Mutating a nanobody against UPF0122 protein ENL71_09885

Our target is UPF0122 protein ENL71_09885 from Caldicellulosiruptor: MQQENKVYLSLLYDFYKDFLTERQKKIIELYVNEDLTLGEISKELGISRQGVFDAFRKAEMVLKKYEAKLKLADRYYKNIGLIDEVLQKLRRIYDRYKDEEIMSIINSIQEWQDNV

Our starting nanobody, numbered sequentially along its chain, is: QLQLQESGPGLVKPSETLSLTCTVSGGSMSDYRYSWGWIRQPPGKGLEWIGDIKFFGRTIYNPSLENRVTISVDTSKNQFSLKLSSVTAADTAVYYCARGRVFSSSPDGYDVRGQGTLVTVSS

This is the structural model for those sequences.
């Protein structure tokens, strides 16, 4: 539950971080990338626990506001699901026929993720 | 620094379920850009991809194993697990947990790997 919320927040952050203040960015990064609690973030930044909490909640609100309009995270999630289904089918075909052109297609899809 | 450690019984009886846990430390499973996977190496053979789990619990499995494999996440412990049902001697292998990019459906697609744990299927 908390881990799923953190994953979602990380995805929103990557899409919408340019709409956050520098303090908000730092707090979100410590929370999602360094896995610090808000109390640990308070110690790390020298800011009161309430100050961290308030900035975190404001950052969350901004990220969710833009996602409600733009749906970039939702689209990304759906695209991952579609690509997984395609890869699963391609691997079944490869296992059956050992056609190296199929493996080349799989590799192309995997390389594509490095460009987006 | 991100570290992965496999744990679980080293001996499993035929027809039972092989169950392993991977503990993630020095990093977070909350990063959507990564998938978390299992691979194995039978004695004297190459690495075989088993499957991956991604954010929101999405899984993808090796078609040759998919009917017997379940990969899951325990978010409270920063762990993910492998269950392989109905094992035979052919499932004897060194099992590794690993982290890779979102589409890491091969042994070569992982950037961090655990040390591995030998699981022997024997009476």
């Amino acid at each position: 539950m908390q881990q799923e919320n953190k994953v979602y927040l990380s995805l929103l952050y990557d899409f919408y971080k340019d709409f956050l203040t520098e303090r908000q960015k730092k707090i979100i990064e410590l929370y999602v990338n360094e896995d610090l609690t808000l109390g640990e973030i308070s110690k790390e930044l020298g800011i009161s626990r309430q100050g961290v909490f308030d900035a975190f909640r404001k950052a969350e609100m901004v990220l969710k506001k833009y996602e409600a309009k733009l749906k970039l995270a939702d689209r990304y999630y759906k695209n991952i699901g579609l690509i997984d289904e395609v890869l699963q089918k391609l691997r079944r075909i490869y296992d059956r026929y050992k056609d190296e052109e199929i493996m080349s297609i799989i590799n192309s899809i995997q390389e594509w993720q490095d460009n987006v | 620094q991100l570290q992965l450690q496999e744990s679980g019984p080293g001996l499993v009886k035929p027809s039972e379920t092989l169950s392993l846990t991977c503990t993630v430390s020095g990093g977070s499973m909350s990063d959507y850009r990564y998938s978390w996977g299992w691979i194995r190496q039978p004695p004297g053979k190459g690495l075989e991809w088993i499957g991956d789990i991604k954010f929101f619990g999405r899984t993808i499995y090796n078609p040759s194993l998919e009917n017997r494999v379940t990969i899951s996440v325990d978010t409270s412990k920063n762990q993910f697990s492998l269950k392989l049902s109905s094992v035979t001697a052919a499932d004897t292998a060194v099992y590794y947990c690993a982290r890779g990019r979102v589409f890491s459906s091969s042994p070569d697609g992982y950037d961090v790997r655990g040390q591995g744990t030998l699981v022997t299927v024997s009476s």

All the structures and binding effects here are computed predictions, not measurements.

Round 1. We begin in the binder's CDR3 loop, changing arginine 101 to glycine, phenylalanine 103 to leucine and serine 106 to threonine. All told, this variant is predicted to bind far more weakly than the starting design, our parent sequence for now. There, Arg101 forms a salt bridge with target Asp114, and Phe103 lies against target Ile80, Ile83 and Leu87. The variant has no reliable pose, so its contacts are unknown.

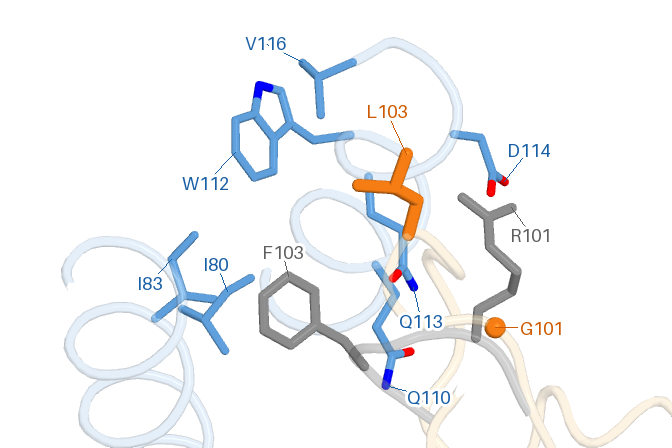
Phenylalanine 103 to leucine and arginine 101 to glycine, overlaid on the parent pose, with old side chains gray, new ones orange and target residues, including Ile80 and Asp114, blue. The close-ups each come from a single predicted structure, whose polar contacts are dashed; the text goes by what most predictions agree on, which may be fewer bonds.

Round 2. With serine 30 to tyrosine, tyrosine 32 to glutamine, arginine 58 to alanine and phenylalanine 103 to histidine, the binder is expected to bind less tightly. The parent's Tyr32, in CDR1, rests against target Leu11 and Tyr76 and hydrogen-bonds to Asp14. Polar replacements at 32 and 103 may sacrifice hydrophobic contact, though the new pose is uncertain.

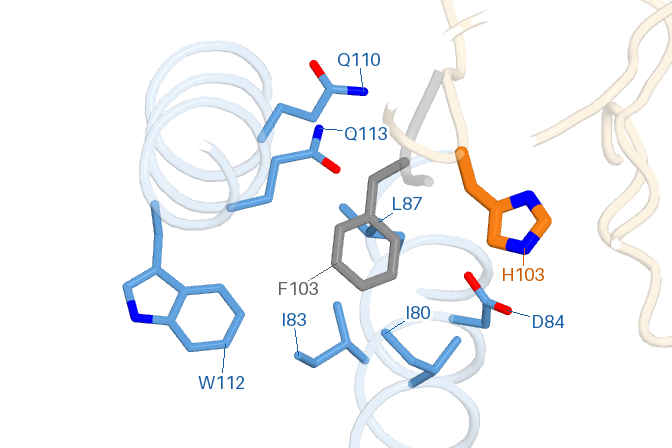
Phenylalanine 103 to histidine, overlaid on the parent pose near target Ile80, Ile83 and Leu87.

Round 3. Changing tyrosine 32 to arginine, lysine 54 to arginine, arginine 101 to lysine and serine 105 to glutamine appears to impair predicted binding severely. The parent's Lys54 and Arg101 pair with target Asp84 and Asp114. Those positive charges survive, so Arg32 or the longer Gln105 may be responsible, but we lack a dependable pose to check.

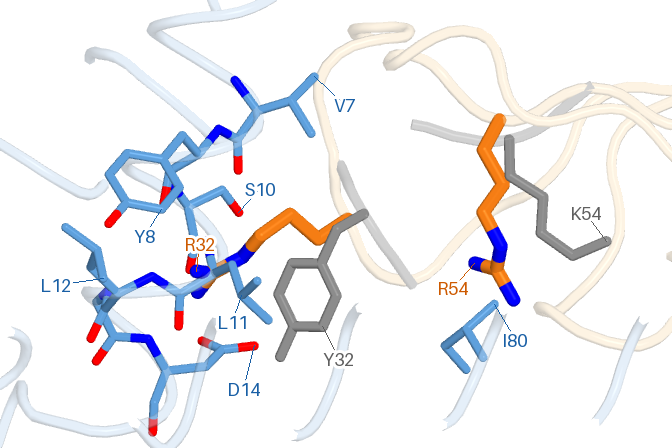
Tyrosine 32 to arginine and lysine 54 to arginine, overlaid on the parent pose near target Leu11, Asp14 and Ile80.

Round 4. We evaluate methionine 29 to aspartate, aspartate 31 to glutamate, lysine 54 to serine and tyrosine 61 to phenylalanine. This binder is predicted to bind much more weakly than the parent sequence. Serine cannot reproduce Lys54's salt bridge to target Asp84, and Asp29 adds charge where methionine grazed target Val7. Either could matter, but the variant cannot be placed reliably.

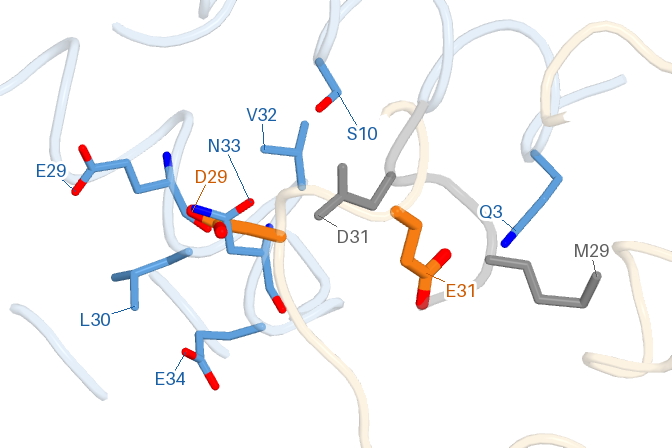
Methionine 29 to aspartate and aspartate 31 to glutamate, overlaid on the parent pose near target Gln3 and Ser10.

Round 5. It is arginine 58 to glutamine, isoleucine 60 to methionine and serine 105 to glycine that we assess next, and modelled binding is far weaker. In the parent, Arg58 of CDR2 hydrogen-bonds to target Tyr77, and Ser105 to target Arg91 and Gln110. Glycine might loosen CDR3, although no convincing pose emerges.

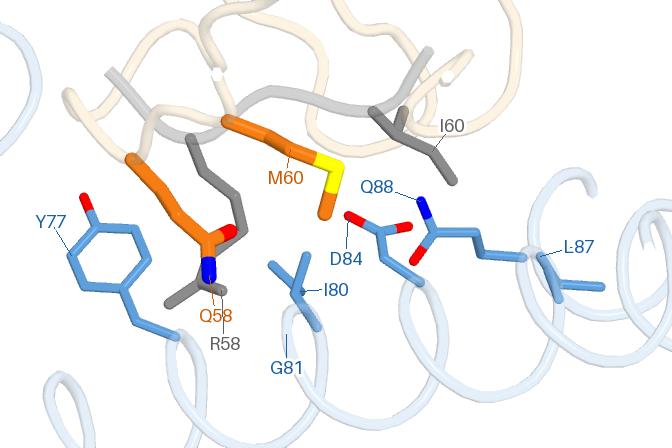
Arginine 58 to glutamine and isoleucine 60 to methionine, near target Tyr77, Asp84 and Gln88.

Round 6. Next come glycine 27 to lysine, tyrosine 32 to asparagine, isoleucine 60 to lysine and phenylalanine 103 to tyrosine; relative to the parent sequence, predicted binding deteriorates sharply. The new contacts are unresolved. Plausible costs are losing the ring beside target Leu11 and bringing a hydroxyl toward the target's hydrophobic Ile80 and Ile83.

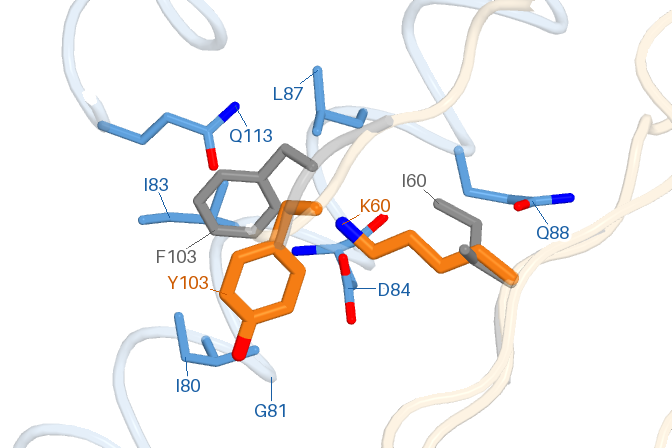
Phenylalanine 103 to tyrosine and isoleucine 60 to lysine, overlaid on the parent pose near target Ile83, Asp84 and Gln88.

Round 7. We change serine 30 to tyrosine, phenylalanine 55 to tryptophan, arginine 58 to glutamine and phenylalanine 103 to lysine. All told, this variant is predicted to bind far more weakly. Tryptophan may crowd Phe55's site against target Val7 and Tyr77, and Lys103 would bring charge to a hydrophobic patch. Without a trustworthy pose, both remain guesses.

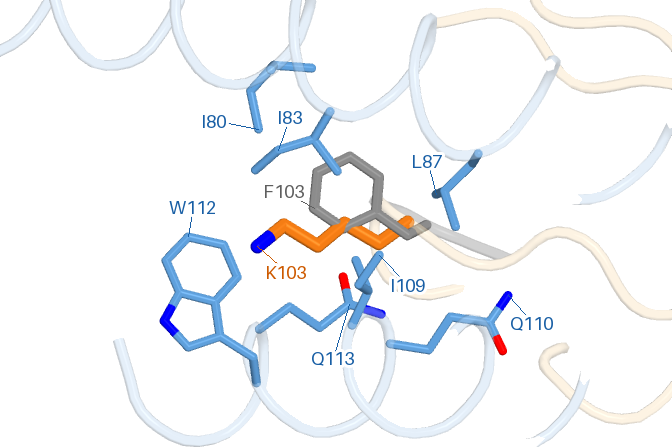
Phenylalanine 103 to lysine, overlaid on the parent pose near target Ile80, Ile83 and Leu87.

Round 8. With isoleucine 60 to serine alone, the binder is expected to bind more tightly, and this becomes the parent sequence. In CDR2, isoleucine leaned against target Asp84 and Gln88; serine instead hydrogen-bonds to Asp84. Binder Phe103 also gains contact with that aspartate, while Val102 leaves target Ile80. A small hydroxyl seems to suit this polar spot, at least in this sequence.

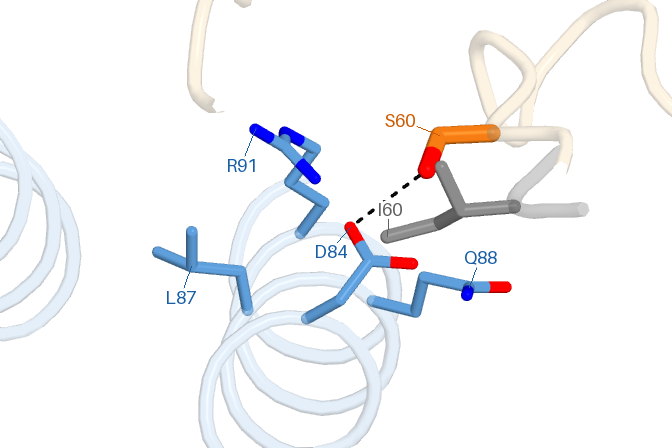
Isoleucine 60 to serine, near target Asp84 and Gln88.

Round 9. Changing serine 30 to aspartate, arginine 58 to asparagine, arginine 101 to histidine and phenylalanine 103 to glutamine appears to impair predicted binding greatly. The parent's Arg58 now forms a salt bridge with target Asp84, which asparagine cannot make, and Gln103 offers little hydrophobic surface. These are possible causes only, since the pose is unsettled.

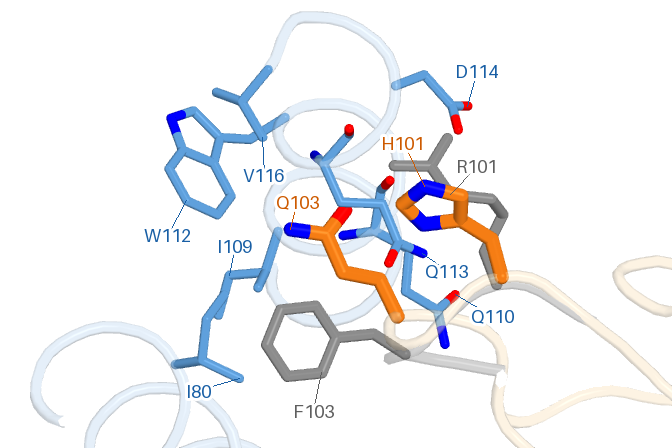
Phenylalanine 103 to glutamine and arginine 101 to histidine, overlaid on the parent pose near target Ile80, Gln113 and Asp114.

Round 10. We evaluate arginine 101 to glycine, phenylalanine 103 to leucine and serine 105 to alanine. This binder is predicted to bind more strongly, and all three mutations carry forward. Gly101 gives up the salt bridge to target Asp114. Leu103 keeps target Ile80 and Ile83, trading Leu87 for Ile109 and Trp112. Ala105 now covers target Leu87, and its backbone bonds to Arg91 and Gln110, the serine's former partners. Two of these mutations also appeared in round 1, so their effect probably depends on the surrounding sequence.

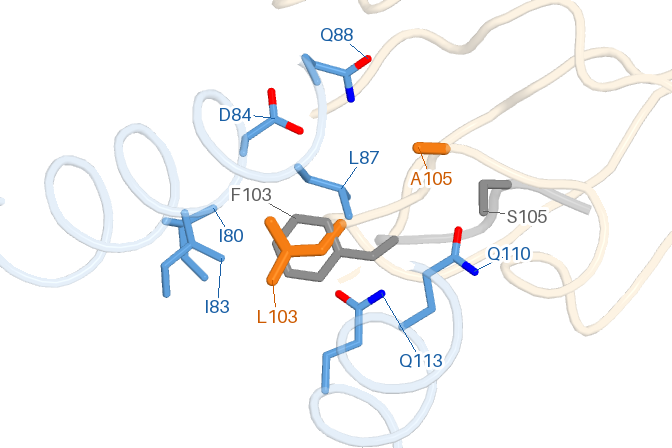
Phenylalanine 103 to leucine and serine 105 to alanine, near target Ile80, Leu87 and Gln110.

Round 11. It is phenylalanine 56 to arginine, glycine 101 to asparagine and alanine 105 to leucine that we assess here, and computed binding is much weaker. The parent's Phe56 nestles against target Tyr8 and Tyr77. Arginine may fit that aromatic site poorly, and leucine may overfill alanine's place, but there is no reliable pose to tell us.

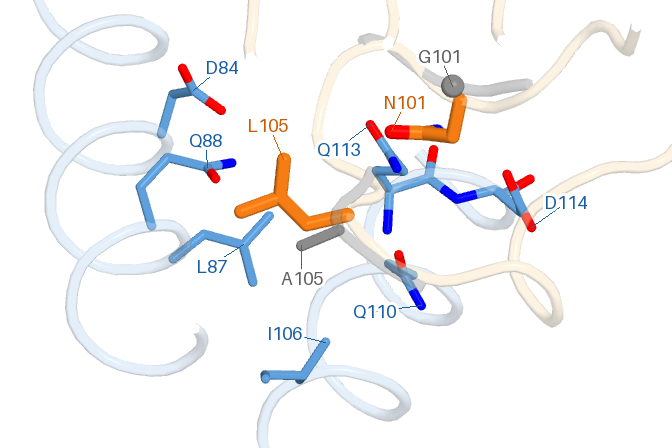
Alanine 105 to leucine and glycine 101 to asparagine, overlaid on the parent pose near target Leu87, Gln110 and Gln113.

Round 12. Now come phenylalanine 56 to arginine, arginine 58 to tyrosine, valine 102 to asparagine and leucine 103 to histidine; relative to the parent sequence, predicted binding deteriorates steeply. The parent's Val102 and Leu103 both touch target Ile80. Making them polar, while removing the partner of target Asp84, plausibly erodes the interface, though the resulting arrangement is unclear.

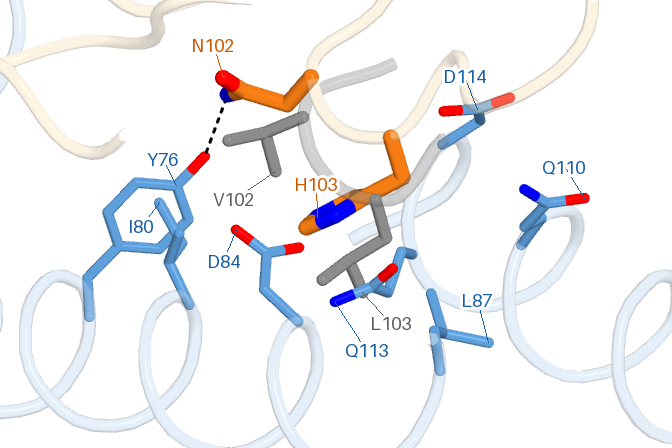
Leucine 103 to histidine and valine 102 to asparagine, near target Ile80, Asp84 and Gln113.

Round 13. We change aspartate 31 to serine, serine 60 to isoleucine and alanine 105 to serine. All told, this variant is predicted to bind more weakly. Binder residue 31 stays peripheral, and Ile60 meets target Asp84 as well as Gln88. Ser105 keeps the backbone bond to target Arg91 but loses alanine's packing and its bond to Gln110, which may explain the decline.

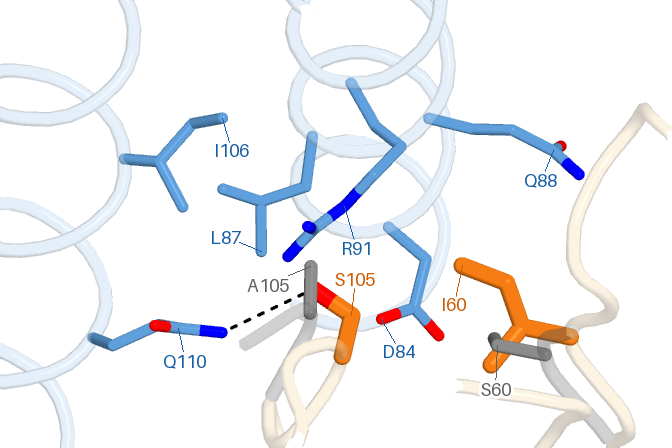
Alanine 105 to serine and serine 60 to isoleucine, near target Asp84, Leu87 and Arg91.

Round 14. With aspartate 31 to serine, serine 35 to alanine, serine 104 to asparagine and serine 106 to threonine, the binder is expected to bind more tightly, giving a new parent sequence. Asn104 gains a backbone hydrogen bond to target Gln88, which serine only brushed. Thr106 retains target Met103 and Gln110 but loses Asn107, while binder residues 31 and 35 make little or no contact. With contacts both gained and lost, no single mutation earns the credit.

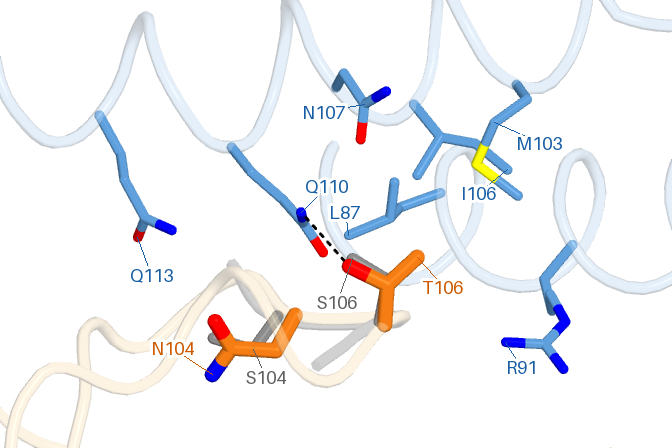
Serine 106 to threonine and serine 104 to asparagine, near target Met103, Asn107 and Gln110.

Round 15. Changing arginine 58 to isoleucine, serine 60 to isoleucine, glycine 101 to arginine and alanine 105 to serine appears to impair predicted binding. Arg101 recovers its salt bridge to target Asp114, but the isoleucines forfeit polar bonds to target Asp84, and Ser105 again loses packing against target Leu87 and Arg91. The recovered bridge apparently cannot compensate.

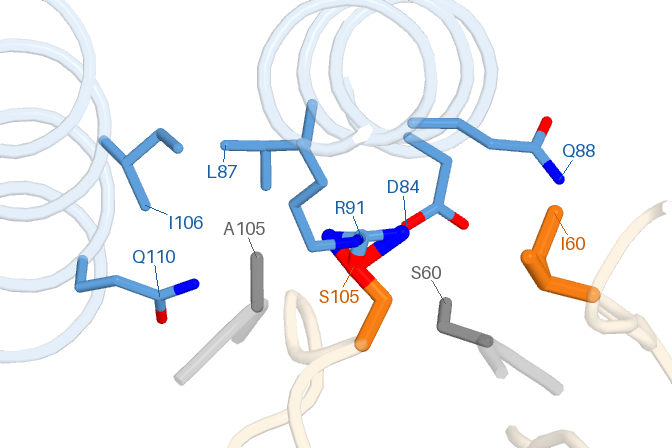
Alanine 105 to serine and serine 60 to isoleucine, near target Asp84, Gln88 and Arg91.

Round 16. We evaluate phenylalanine 56 to asparagine, serine 60 to leucine, alanine 105 to lysine and threonine 106 to tyrosine. This binder is predicted to bind far more weakly. Its placement is doubtful, but Asn56 lacks the ring that met target Tyr8 and Tyr77, and Lys105 could crowd and repel target Arg91.

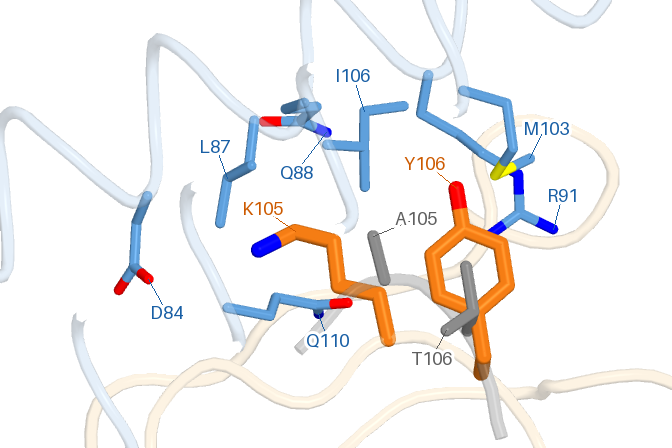
Alanine 105 to lysine and threonine 106 to tyrosine, near target Arg91, Met103 and Gln110.

Round 17. It is tyrosine 32 to valine, arginine 58 to tryptophan and threonine 106 to asparagine that we assess now, and modelled binding is far weaker. Val32 touches target Val7 and Leu11 but loses Ser10, Tyr76 and the hydrogen bond to Asp14. Trp58 lies against target Asp84 without pairing with its charge, and Asn106 exchanges packing on target Met103 for a bond to Asn107. Any of these losses could contribute.

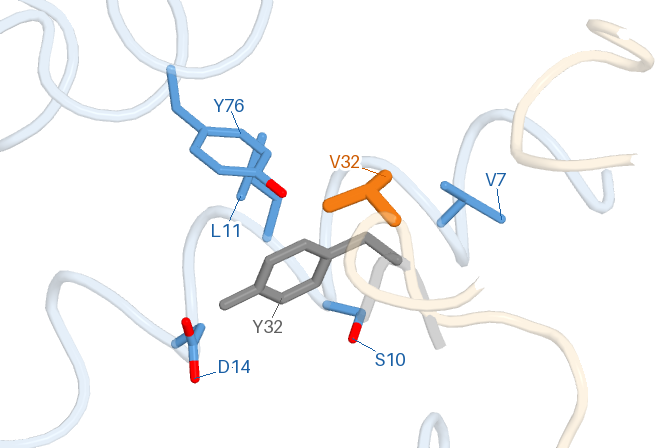
Tyrosine 32 to valine, near target Val7, Leu11, Asp14 and Tyr76.

Round 18. Here is phenylalanine 56 to leucine alone; predicted binding persists about unchanged, and we keep the parent sequence. Leucine holds on to target Tyr77 while losing Tyr8. This suggests that hydrophobic contact matters more here than the aromatic ring itself.

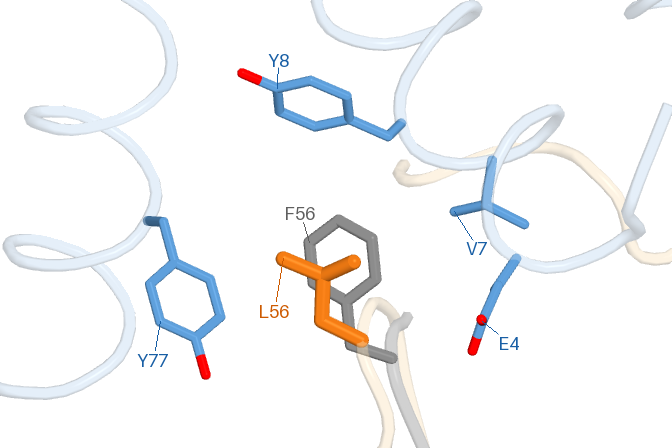
Phenylalanine 56 to leucine, near target Tyr8 and Tyr77.

Round 19. We change serine 60 to isoleucine alone. All told, this variant is predicted to bind about as strongly, so serine stays. Isoleucine replaces the hydrogen bond to target Asp84 with packing, and binder Tyr61 and Glu66 gain bonds to target Gln88 as Asn104 loses its own. Serine's advantage in round 8 therefore seems to depend on context.

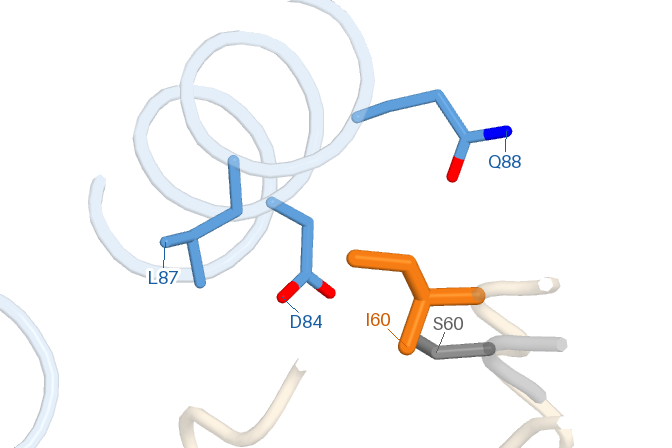
Serine 60 to isoleucine, near target Asp84, Leu87 and Gln88.

The best design comes from round 14 and also carries the mutations of rounds 8 and 10. It is predicted to bind far better than the start, with moderate confidence in its modelled interface.

Its sequence is: QLQLQESGPGLVKPSETLSLTCTVSGGSMSSYRYAWGWIRQPPGKGLEWIGDIKFFGRTSYNPSLENRVTISVDTSKNQFSLKLSSVTAADTAVYYCARGGVLNATPDGYDVRGQGTLVTVSS

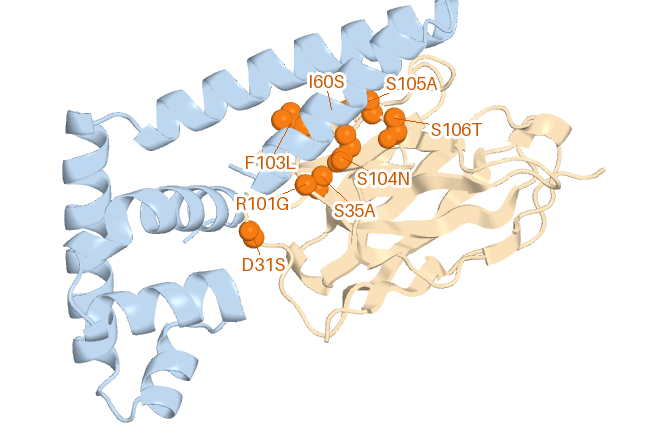
The whole final complex, with the target pale blue, the binder pale orange and side chains that differ from the start as orange spheres.

So what does this target want? In the binder's CDR3, the predictions favor hydrophobic Val102 and Leu103 against the target's Ile80 and Ile83 patch, a small Ala105 against target Leu87 and Arg91, and threonine or serine at 106 beside target Met103. The loop's backbone supplies hydrogen bonds to target Gln88, Arg91, Gln110 and Gln113, and a salt bridge from position 101 is dispensable in this setting.

In the other loops, they favor Tyr32 against target Leu11, Asp14 and Tyr76, hydrophobic residues at 55 and 56 around target Tyr77, and Arg58 opposite target Asp84. Binder position 60 ultimately accepts serine or isoleucine. They disfavor losing Tyr32 or Arg58, placing polar or charged side chains at 56, 102 or 103, and adding bulk at 105, although each of those warnings rests on mutations made in combination.